The target is the chi subunit of DNA polymerase III from Gammaproteobacteria.

Target sequence: MEITFYVLAADAPLSARLNTACRLVDKAWQQNRKVLVQAGGRAEAEAVDELLWSFRAESFIPHHLVGDGPTPPPPVRIGWEDSLPGDSRDILINLGAGIPAGFERFQRVIEIVAGTDAEREQARDHWREYRRLGYAVQAHELKG

Starting antibody Fv, numbered sequentially along each chain: VH: QVQLVQSGAELKKPGASVKLSCKASGYSSTFGHFSWVKQATGQGLEWIGEIRPSDSLTYYNEKFKGRATLTADKSTSTAYMELRSLRSEDSAVYFCARQTFTFSLGIWGTGTTVTVSS VL: DIQMTQSPSSLSASVGDRVTITCKASDHILNQLAWYQQKPGQAPRLLISGASTLRTGVPSRFSGSGTGKDYTLTISSLQPEDFATYYCQQIFQYPYTFGGGTKVEIK

Backbone model:
Amino acid sequence: MEITFYVLAADAPLSARLNTACRLVDKAWQQNRKVLVQAGGRAEAEAVDELLWSFRAESFIPHHLVGDGPTPPPPVRIGWEDSLPGDSRDILINLGAGIPAGFERFQRVIEIVAGTDAEREQARDHWREYRRLGYAVQAHELKG
Amino acid sequence: QVQLVQSGAELKKPGASVKLSCKASGYSSTFGHFSWVKQATGQGLEWIGEIRPSDSLTYYNEKFKGRATLTADKSTSTAYMELRSLRSEDSAVYFCARQTFTFSLGIWGTGTTVTVSS
Amino acid sequence: DIQMTQSPSSLSASVGDRVTITCKASDHILNQLAWYQQKPGQAPRLLISGASTLRTGVPSRFSGSGTGKDYTLTISSLQPEDFATYYCQQIFQYPYTFGGGTKVEIK
Repeated sequence: MEITFYVLAADAPLSARLNTACRLVDKAWQQNRKVLVQAGGRAEAEAVDELLWSFRAESFIPHHLVGDGPTPPPPVRIGWEDSLPGDSRDILINLGAGIPAGFERFQRVIEIVAGTDAEREQARDHWREYRRLGYAVQAHELKG
Repeated sequence: QVQLVQSGAELKKPGASVKLSCKASGYSSTFGHFSWVKQATGQGLEWIGEIRPSDSLTYYNEKFKGRATLTADKSTSTAYMELRSLRSEDSAVYFCARQTFTFSLGIWGTGTTVTVSS
Repeated sequence: DIQMTQSPSSLSASVGDRVTITCKASDHILNQLAWYQQKPGQAPRLLISGASTLRTGVPSRFSGSGTGKDYTLTISSLQPEDFATYYCQQIFQYPYTFGGGTKVEIK
């Protein structure tokens, strides 16, 4: 299992976090990968859901909030509740304040590090926890 | 660009104290730890400790605990290191550095030379 | 404390040579290792983090590798400006200890 932290520039606006999440979802979908986006709350999940339709003109990424949509589910789902869908096992993008229980099932876990001091400190806590649990972690710094 | 501006050279007697400063210039930020590193003349690097400016959380190398005190002023983006009960073996260049996200030392100050002589 | 043993302590090489510096940790550090270059009279400069991630602006002739306890810095084709002392540092467990350094001299 791979754990990757995408580190935004220190002065990046807060909105850049959700845009980065959408770009990573798009990349994964183009590679025929399935994605669960775990938001920090319902409002953030709804913002990601809406942004996926609009962040890039002509985007057609099939996606729904967890608990909505068809059977079988779309390749991209967005949740905010403590329990992750048991049938999600490919890519987890974590936007929440904690490491979600069940992250161990995924092939890849992605963390997005925002520019605020508090969010960067929280992400460093996740980094240390993944390391304490014995996982290899890497960081990619995003430049403008 | 962010630079770390360190205080000037110090000449001290054994038993005295010294307080070194390290100011982040270029723009204000409280993110990341300030780390302090000692290098005696012709010697390698020795990690002293670090401080998180946002809440003054500190970690020390046990070798320096009890003699070194790290403080920070987040409003001025300035870190301080006080070293007490100076000895001749404390003569060194003292660097401050700012951590990257991954805890490595990404930006370094130019160092402050401390000379302890009788 | 995790101790970092660097080898060699010094070396001499010609421009164009491949140079290899090793760093051995006394315990597993899970790739939490940085490499620094220090030129005389200057502060150290970060070259590599996470054992293998090259910092922006560092020439591609520098590379890092290793796992567990054993790590390597390689300069694929030594240049005159690479005359310096190189240090590893583990950043896995407090205190974040440095290796003893490797002085690289150009023949």

All structures and outcomes here are computed predictions, untested by experiment.

## Trial 1

Does swapping heavy-chain histidine 33 and tyrosine 59 to tryptophan weaken or strengthen the binder's grip?

Prediction: It weakens it. In the starting design, which remains the current lead, His33 hydrogen-bonds to target Arg124 and Tyr59 grazes target Arg128. The variant has no reliable placement on the target. Tryptophan may be too bulky beside this helix, though either swap could be responsible.

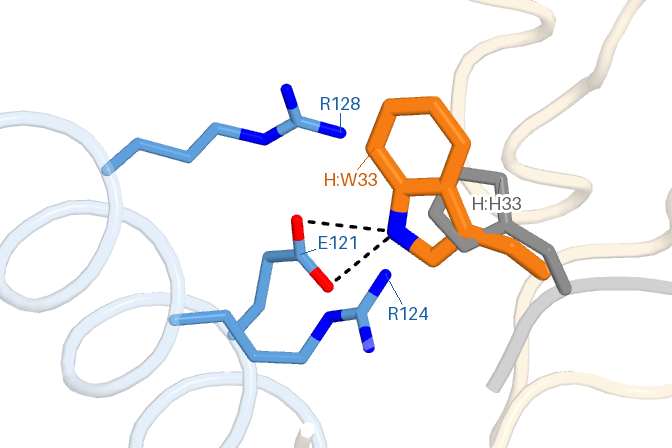
Heavy-chain histidine 33 to tryptophan near target Glu121, Arg124 and Arg128, with the old side chain gray, the new one orange and target residues blue. Only one of the repeated predictions is pictured each time, with dashes for its possible hydrogen bonds; the discussion ignores those that don't recur across predictions.

## Trial 2

Would the binder bind better or worse after swapping heavy-chain threonine 102 to asparagine and light-chain leucine 30 to valine?

Prediction: Neither; it should be similar. Asn102 rests on target Trp127 as threonine does. Val30 touches target Ala136 but gives up leucine's contacts with Arg131 and Gly134. New hydrogen bonds, from light-chain Gln32 to the target's Val137 backbone and from light-chain Tyr96 to Arg131, may compensate. Neither swap is kept.

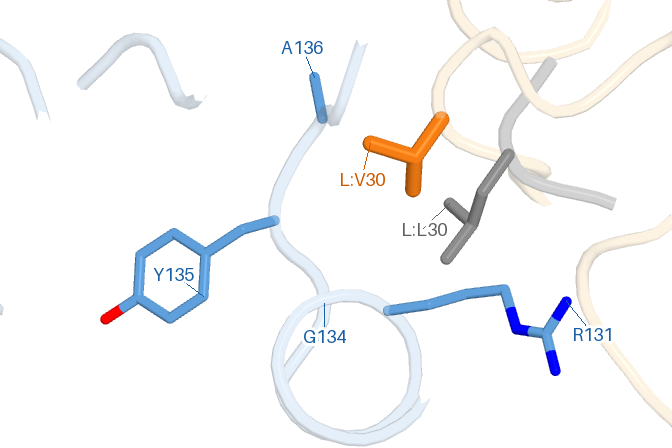
Light-chain leucine 30 to valine, with target Arg131, Gly134, Tyr135 and Ala136.

## Trial 3

My budget covers only variants predicted to bind better. Does heavy-chain phenylalanine 101 to asparagine, with light-chain tyrosine 94 to phenylalanine, qualify?

Prediction: It doesn't; binding drops sharply. Phe101 nestles against target Phe5, Val7, Val113, Ala123, Arg124 and Trp127, whereas Tyr94 only brushes Arg128. No dependable complex emerges. The likelier cause is putting small, polar asparagine into a largely hydrophobic pocket.

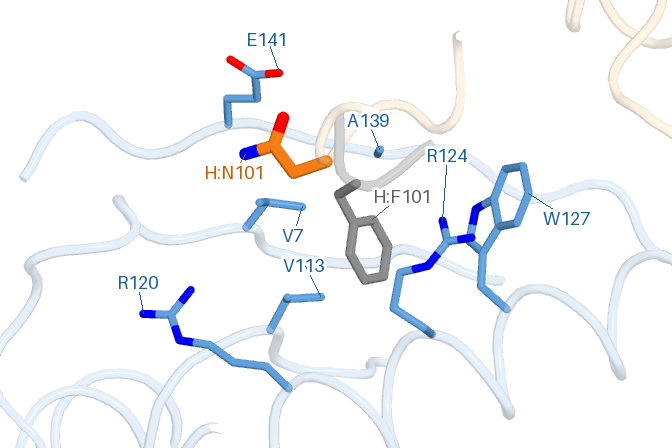
Heavy-chain phenylalanine 101 to asparagine, with target residues including Val7, Val113, Arg124 and Trp127.

## Trial 4

Is the grip weakened or strengthened by heavy-chain histidine 33 to phenylalanine, glutamine 99 to glutamate and phenylalanine 103 to tyrosine, plus light-chain glutamine 32 to serine?

Prediction: It is greatly weakened. In the current lead, His33 and Gln99 hydrogen-bond to target Arg124, Phe103 lies against the same helix, and Gln32 hydrogen-bonds to target Trp127. The variant's position is uncertain. Disturbing Arg124's polar partners may be costly, but no single swap can be blamed.

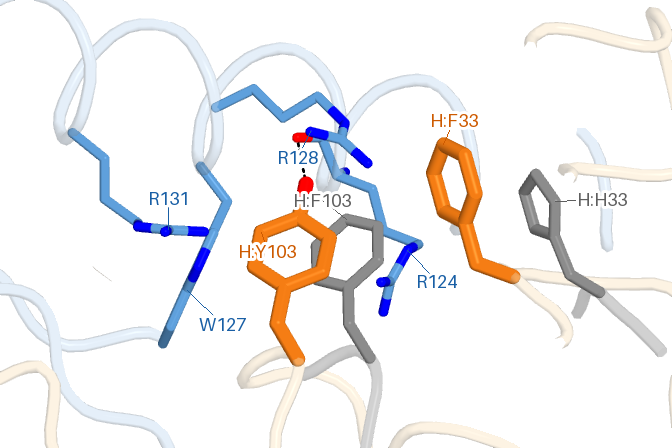
Heavy-chain phenylalanine 103 to tyrosine and histidine 33 to phenylalanine, with target Arg124, Trp127, Arg128 and Arg131.

## Trial 5

Would binding be better or worse with heavy-chain histidine 33 to glutamine and threonine 102 to leucine?

Prediction: Much worse, apparently. His33's bond to target Arg124 and Thr102's contact with target Trp127 give way to an unresolved binding mode. Glutamine may not reproduce the ring's geometry, or leucine may crowd Trp127.

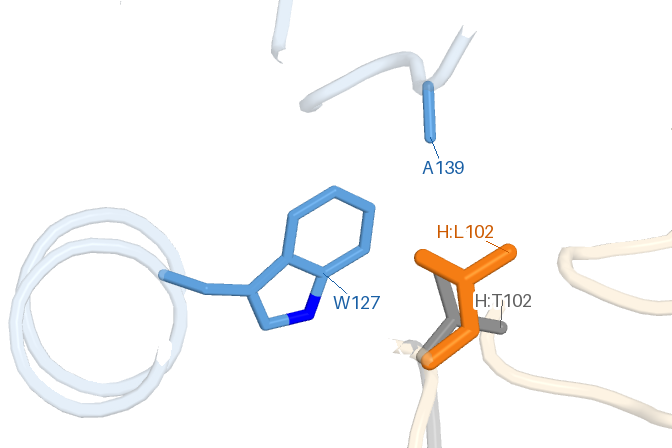
Heavy-chain threonine 102 to leucine, with target Trp127 and Ala139.

## Trial 6

Does a variant earn a place in the budget with heavy-chain serine 29 to glutamate, threonine 30 to lysine and phenylalanine 101 to glutamine, plus light-chain leucine 30 to tryptophan?

Prediction: It doesn't; binding falls steeply. In the current lead, Ser29 skims target Asp117, Thr30 hydrogen-bonds to it, and Leu30 meets target Arg131 and Gly134. The variant cannot be placed convincingly. A polar replacement for the pocket-filling Phe101 is again a suspect, though the other swaps may contribute.

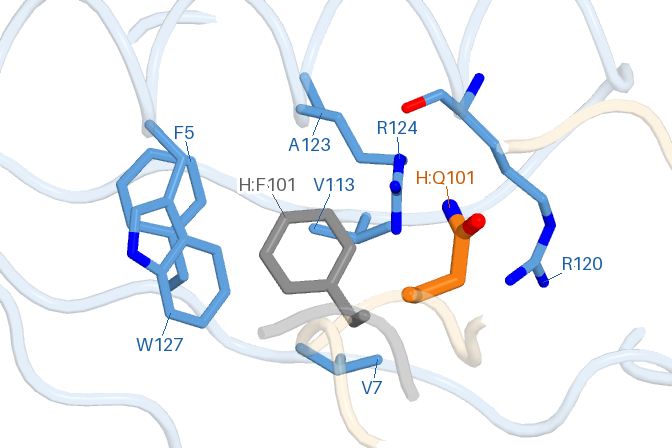
Heavy-chain phenylalanine 101 to glutamine, with target residues including Phe5, Val7, Val113 and Trp127.

## Trial 7

Could you advise whether heavy-chain phenylalanine 103 to tyrosine alone weakens or strengthens the grip?

Prediction: It strengthens it. The ring still lies against target Arg124, Trp127 and Arg128, and a hydrogen bond to Arg128 appears. Tyrosine probably suits this site by adding a polar tip without sacrificing aromatic packing. Elsewhere, the backbone of light-chain Phe92 gains a bond to target Arg131, while heavy-chain Arg52 comes near the similarly charged Arg128. This variant becomes the current lead.

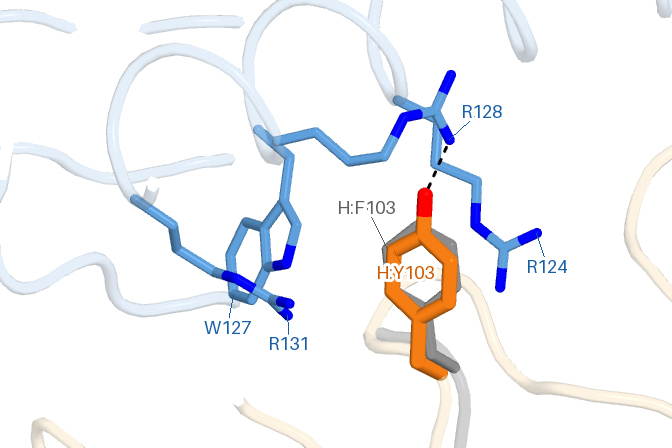
Heavy-chain phenylalanine 103 to tyrosine, with target Arg124, Trp127, Arg128 and Arg131.

## Trial 8

Would the binder do better or worse after heavy-chain phenylalanine 31 to tryptophan and threonine 102 to serine?

Prediction: Better. Position 31 keeps its backbone bond to target Asp117, while its packing shifts from Arg120, Glu121 and Arg124 to Asp117 and Arg120. Ser102 still touches target Trp127. Light-chain Gln32 gains a bond to the target's Val137 backbone, and heavy-chain Tyr103 stops packing against Arg128. These mixed changes don't clearly explain the gain. Both swaps join the current lead.

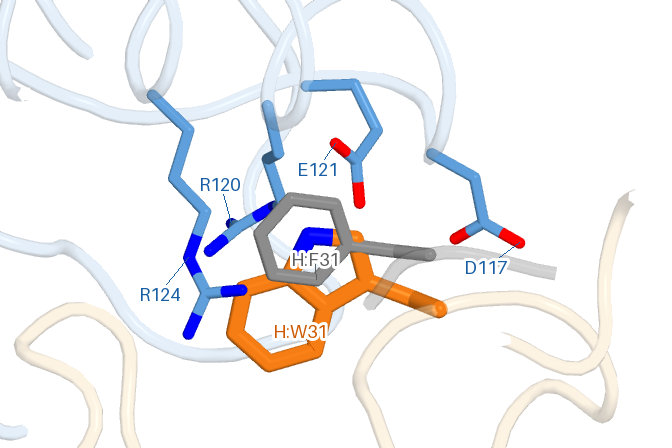
Heavy-chain phenylalanine 31 to tryptophan, with target Asp117, Arg120, Glu121 and Arg124.

## Trial 9

If only predicted improvements get funded, does heavy-chain arginine 52 to histidine, with light-chain glutamine 32 to tyrosine, qualify?

Prediction: It doesn't; binding goes far down. Arg52, despite its proximity to target Arg128, forms a salt bridge with target Glu121, and Gln32 bonds to the Val137 backbone. No trustworthy complex results. Shorter, mostly neutral histidine probably cannot keep the bridge, and tyrosine may crowd the target's neighboring loop.

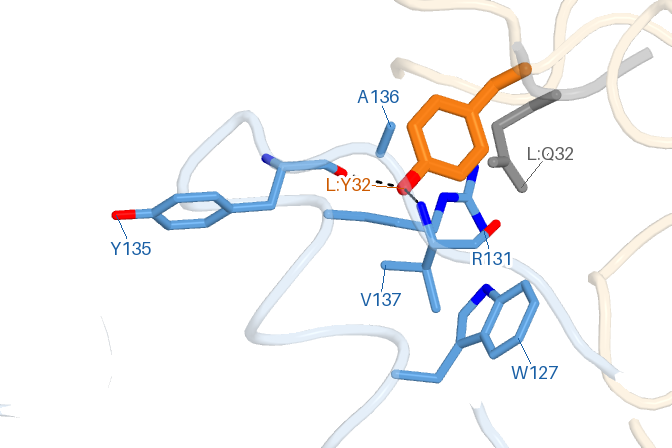
Light-chain glutamine 32 to tyrosine, with target Trp127, Arg131, Tyr135, Ala136 and Val137.

## Trial 10

Do heavy-chain glutamine 99 to glutamate and threonine 100 to tyrosine loosen or tighten the grip?

Prediction: They loosen it severely. Gln99 and the backbone of Thr100 both hydrogen-bond to target Arg124, but the variant has no well-defined placement. Glutamate looks like a natural partner for arginine, yet burying its charge may be costly. Alternatively, tyrosine may distort the loop.

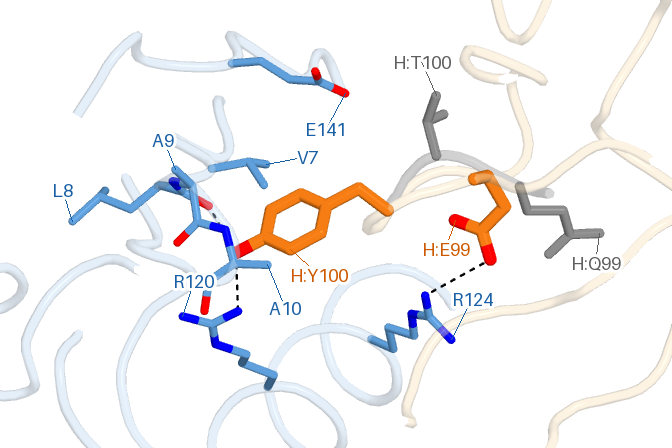
Heavy-chain threonine 100 to tyrosine and glutamine 99 to glutamate, with target residues including Val7, Arg120, Arg124 and Glu141.

## Trial 11

Would binding be better or worse after heavy-chain threonine 100 to leucine, plus light-chain glutamine 32 to serine, threonine 53 to asparagine and phenylalanine 92 to tyrosine?

Prediction: Better. Thr53 only skirts the target's strand, whereas Asn53 hydrogen-bonds to His140 and the Ala139 backbone, plausibly because its amide reaches farther. Leu100 and Tyr92 preserve backbone bonds to target Arg124 and Arg131, respectively. Ser32 gives up the Val137 bond and just brushes Arg131.

Heavy-chain Trp31 trades its backbone bond to target Asp117 for a hydrogen bond to Glu121. Heavy-chain Arg52 is no longer close to Arg128, and light-chain Arg55 loses a salt bridge with target Glu141. The swaps share the credit, and all enter the current lead.

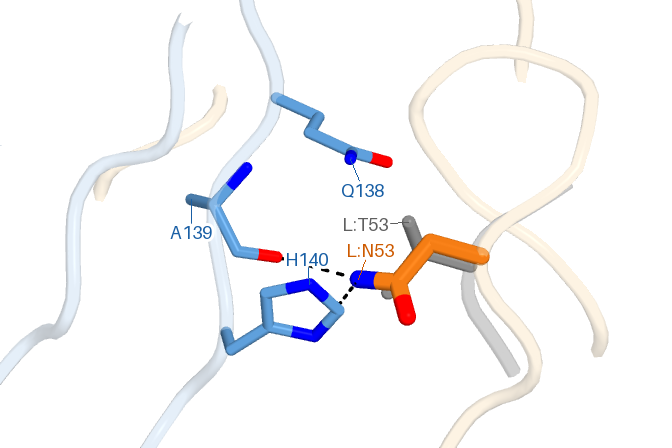
Light-chain threonine 53 to asparagine, with target Gln138, Ala139 and His140.

## Trial 12

On the same budget, does heavy-chain serine 104 to alanine, with light-chain isoleucine 91 to valine, make the cut?

Prediction: It doesn't; binding is flat. Position 104 has no lasting target contact either way, and position 91 bonds to target Arg131 through its backbone, which valine preserves. Light-chain Leu30 picks up packing against Arg131 without evident benefit. The current lead stays.

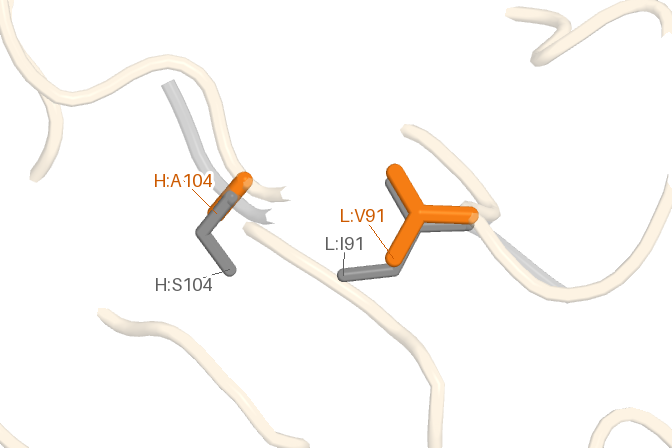
Light-chain isoleucine 91 to valine and heavy-chain serine 104 to alanine, with no target residue near enough to draw.

## Trial 13

Is the grip weaker or stronger with heavy-chain serine 102 to phenylalanine and light-chain tyrosine 92 to phenylalanine?

Prediction: Far weaker. Phe102 reaches beyond target Trp127 to Ala139 and Glu141, and heavy-chain Trp31 regains its backbone bond to Asp117. Phe92 rests against target Arg131 but loses the backbone bond to it. Since earlier leads carry Phe92, suspicion falls on Phe102, whose bulk may unsettle the fit despite the extra contact.

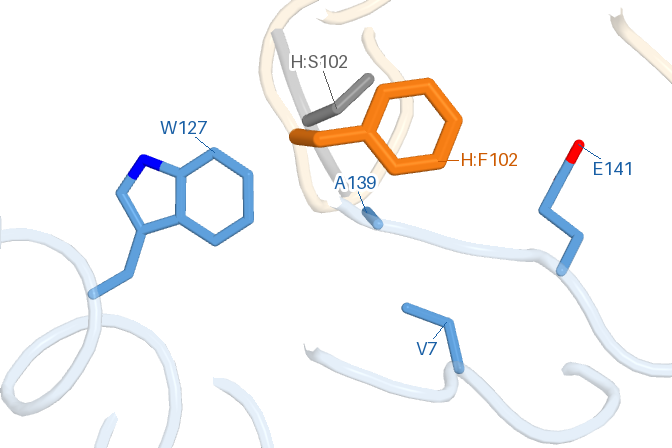
Heavy-chain serine 102 to phenylalanine, with target Val7, Trp127, Ala139 and Glu141.

## Trial 14

Would the binder fare better or worse with heavy-chain tryptophan 31 to glycine, arginine 52 to histidine and glutamine 99 to glutamate, plus light-chain tyrosine 92 to tryptophan?

Prediction: Much worse. Trp31 covers target Asp117, Arg120, Glu121 and Arg124, while glycine scarcely reaches Asp117. His52 loses the Glu121 salt bridge, and Glu99 loses the Arg124 bond. Trp92 keeps its backbone bond and adds packing against target Arg131, and heavy-chain His33 leans on Arg124, but these gains seem too small to offset the losses.

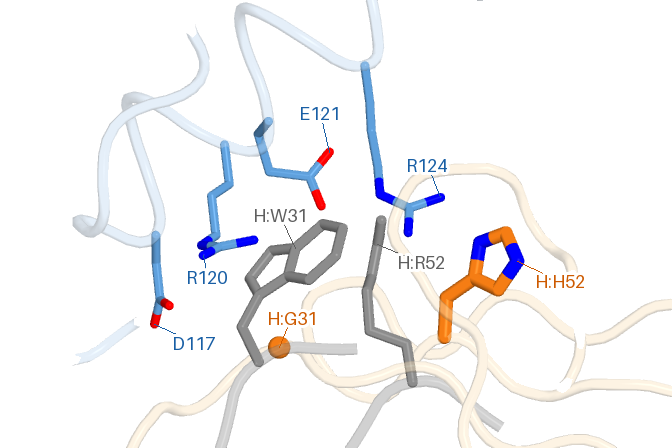
Heavy-chain tryptophan 31 to glycine and arginine 52 to histidine, with target Asp117, Arg120, Glu121 and Arg124.

## Trial 15

Is a variant worth funding with heavy-chain tyrosine 27 to histidine, serine 102 to aspartate and tyrosine 103 to alanine, plus light-chain leucine 30 to alanine?

Prediction: No; binding plunges. Ala103 forfeits tyrosine's packing against target Arg124 and Trp127 and its bond to Arg128, probably a major cost. Asp102 still meets Trp127, Ala30 shifts from target Gly134 to Ala136, and His27 makes only glancing new contact with target Ala10 and Asp11. Heavy-chain Trp31 also loses its Glu121 bond and Arg124 packing, and heavy-chain Arg52 again approaches Arg128.

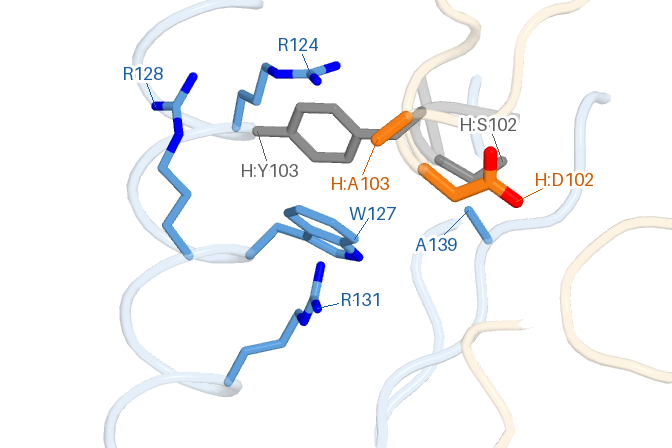
Heavy-chain tyrosine 103 to alanine and serine 102 to aspartate, with target Arg124, Trp127, Arg128, Arg131 and Ala139.

## What this target wants

The best design comes from trial 11. It carries heavy-chain Trp31, Leu100, Ser102 and Tyr103 and light-chain Ser32, Asn53 and Tyr92. Its interface is modelled with confidence, and it is predicted to bind far better than the starting design.

Final sequence: VH: QVQLVQSGAELKKPGASVKLSCKASGYSSTWGHFSWVKQATGQGLEWIGEIRPSDSLTYYNEKFKGRATLTADKSTSTAYMELRSLRSEDSAVYFCARQLFSYSLGIWGTGTTVTVSS VL: DIQMTQSPSSLSASVGDRVTITCKASDHILNSLAWYQQKPGQAPRLLISGASNLRTGVPSRFSGSGTGKDYTLTISSLQPEDFATYYCQQIYQYPYTFGGGTKVEIK

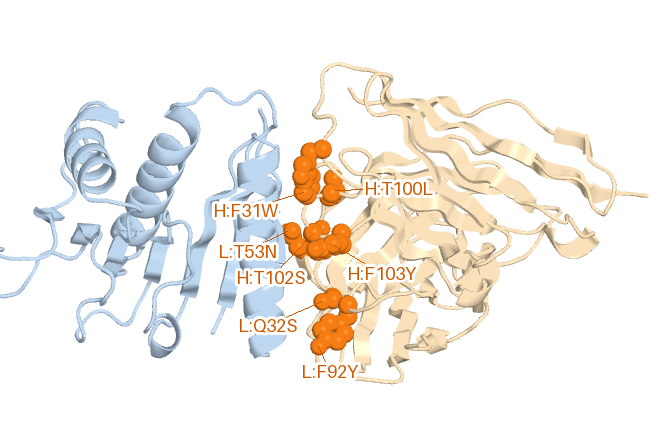
The whole final complex, with the target pale blue, the binder pale orange and side chains that differ from the start as orange spheres.

On the heavy chain, the predictions favor Phe101 in the hydrophobic pocket between the target's strands and helix. Along that helix, they favor a large aromatic at 31, Arg52 paired with target Glu121, neutral Gln99 bonded to Arg124, a small uncharged residue at 102 against Trp127, and Tyr103 bonded to Arg128. Only the tyrosine's benefit is shown by a lone swap.

On the light chain, they favor an amide at 53 for target Ala139 and His140, and backbone bonds from positions 91 and 92 to Arg131.

They argue against polar residues at heavy-chain 101, bulk at 102, glutamate at 99, stripping the rings from 31 or 103, and replacing His33 or Arg52. Each of these warnings is inferred from variants with several swaps.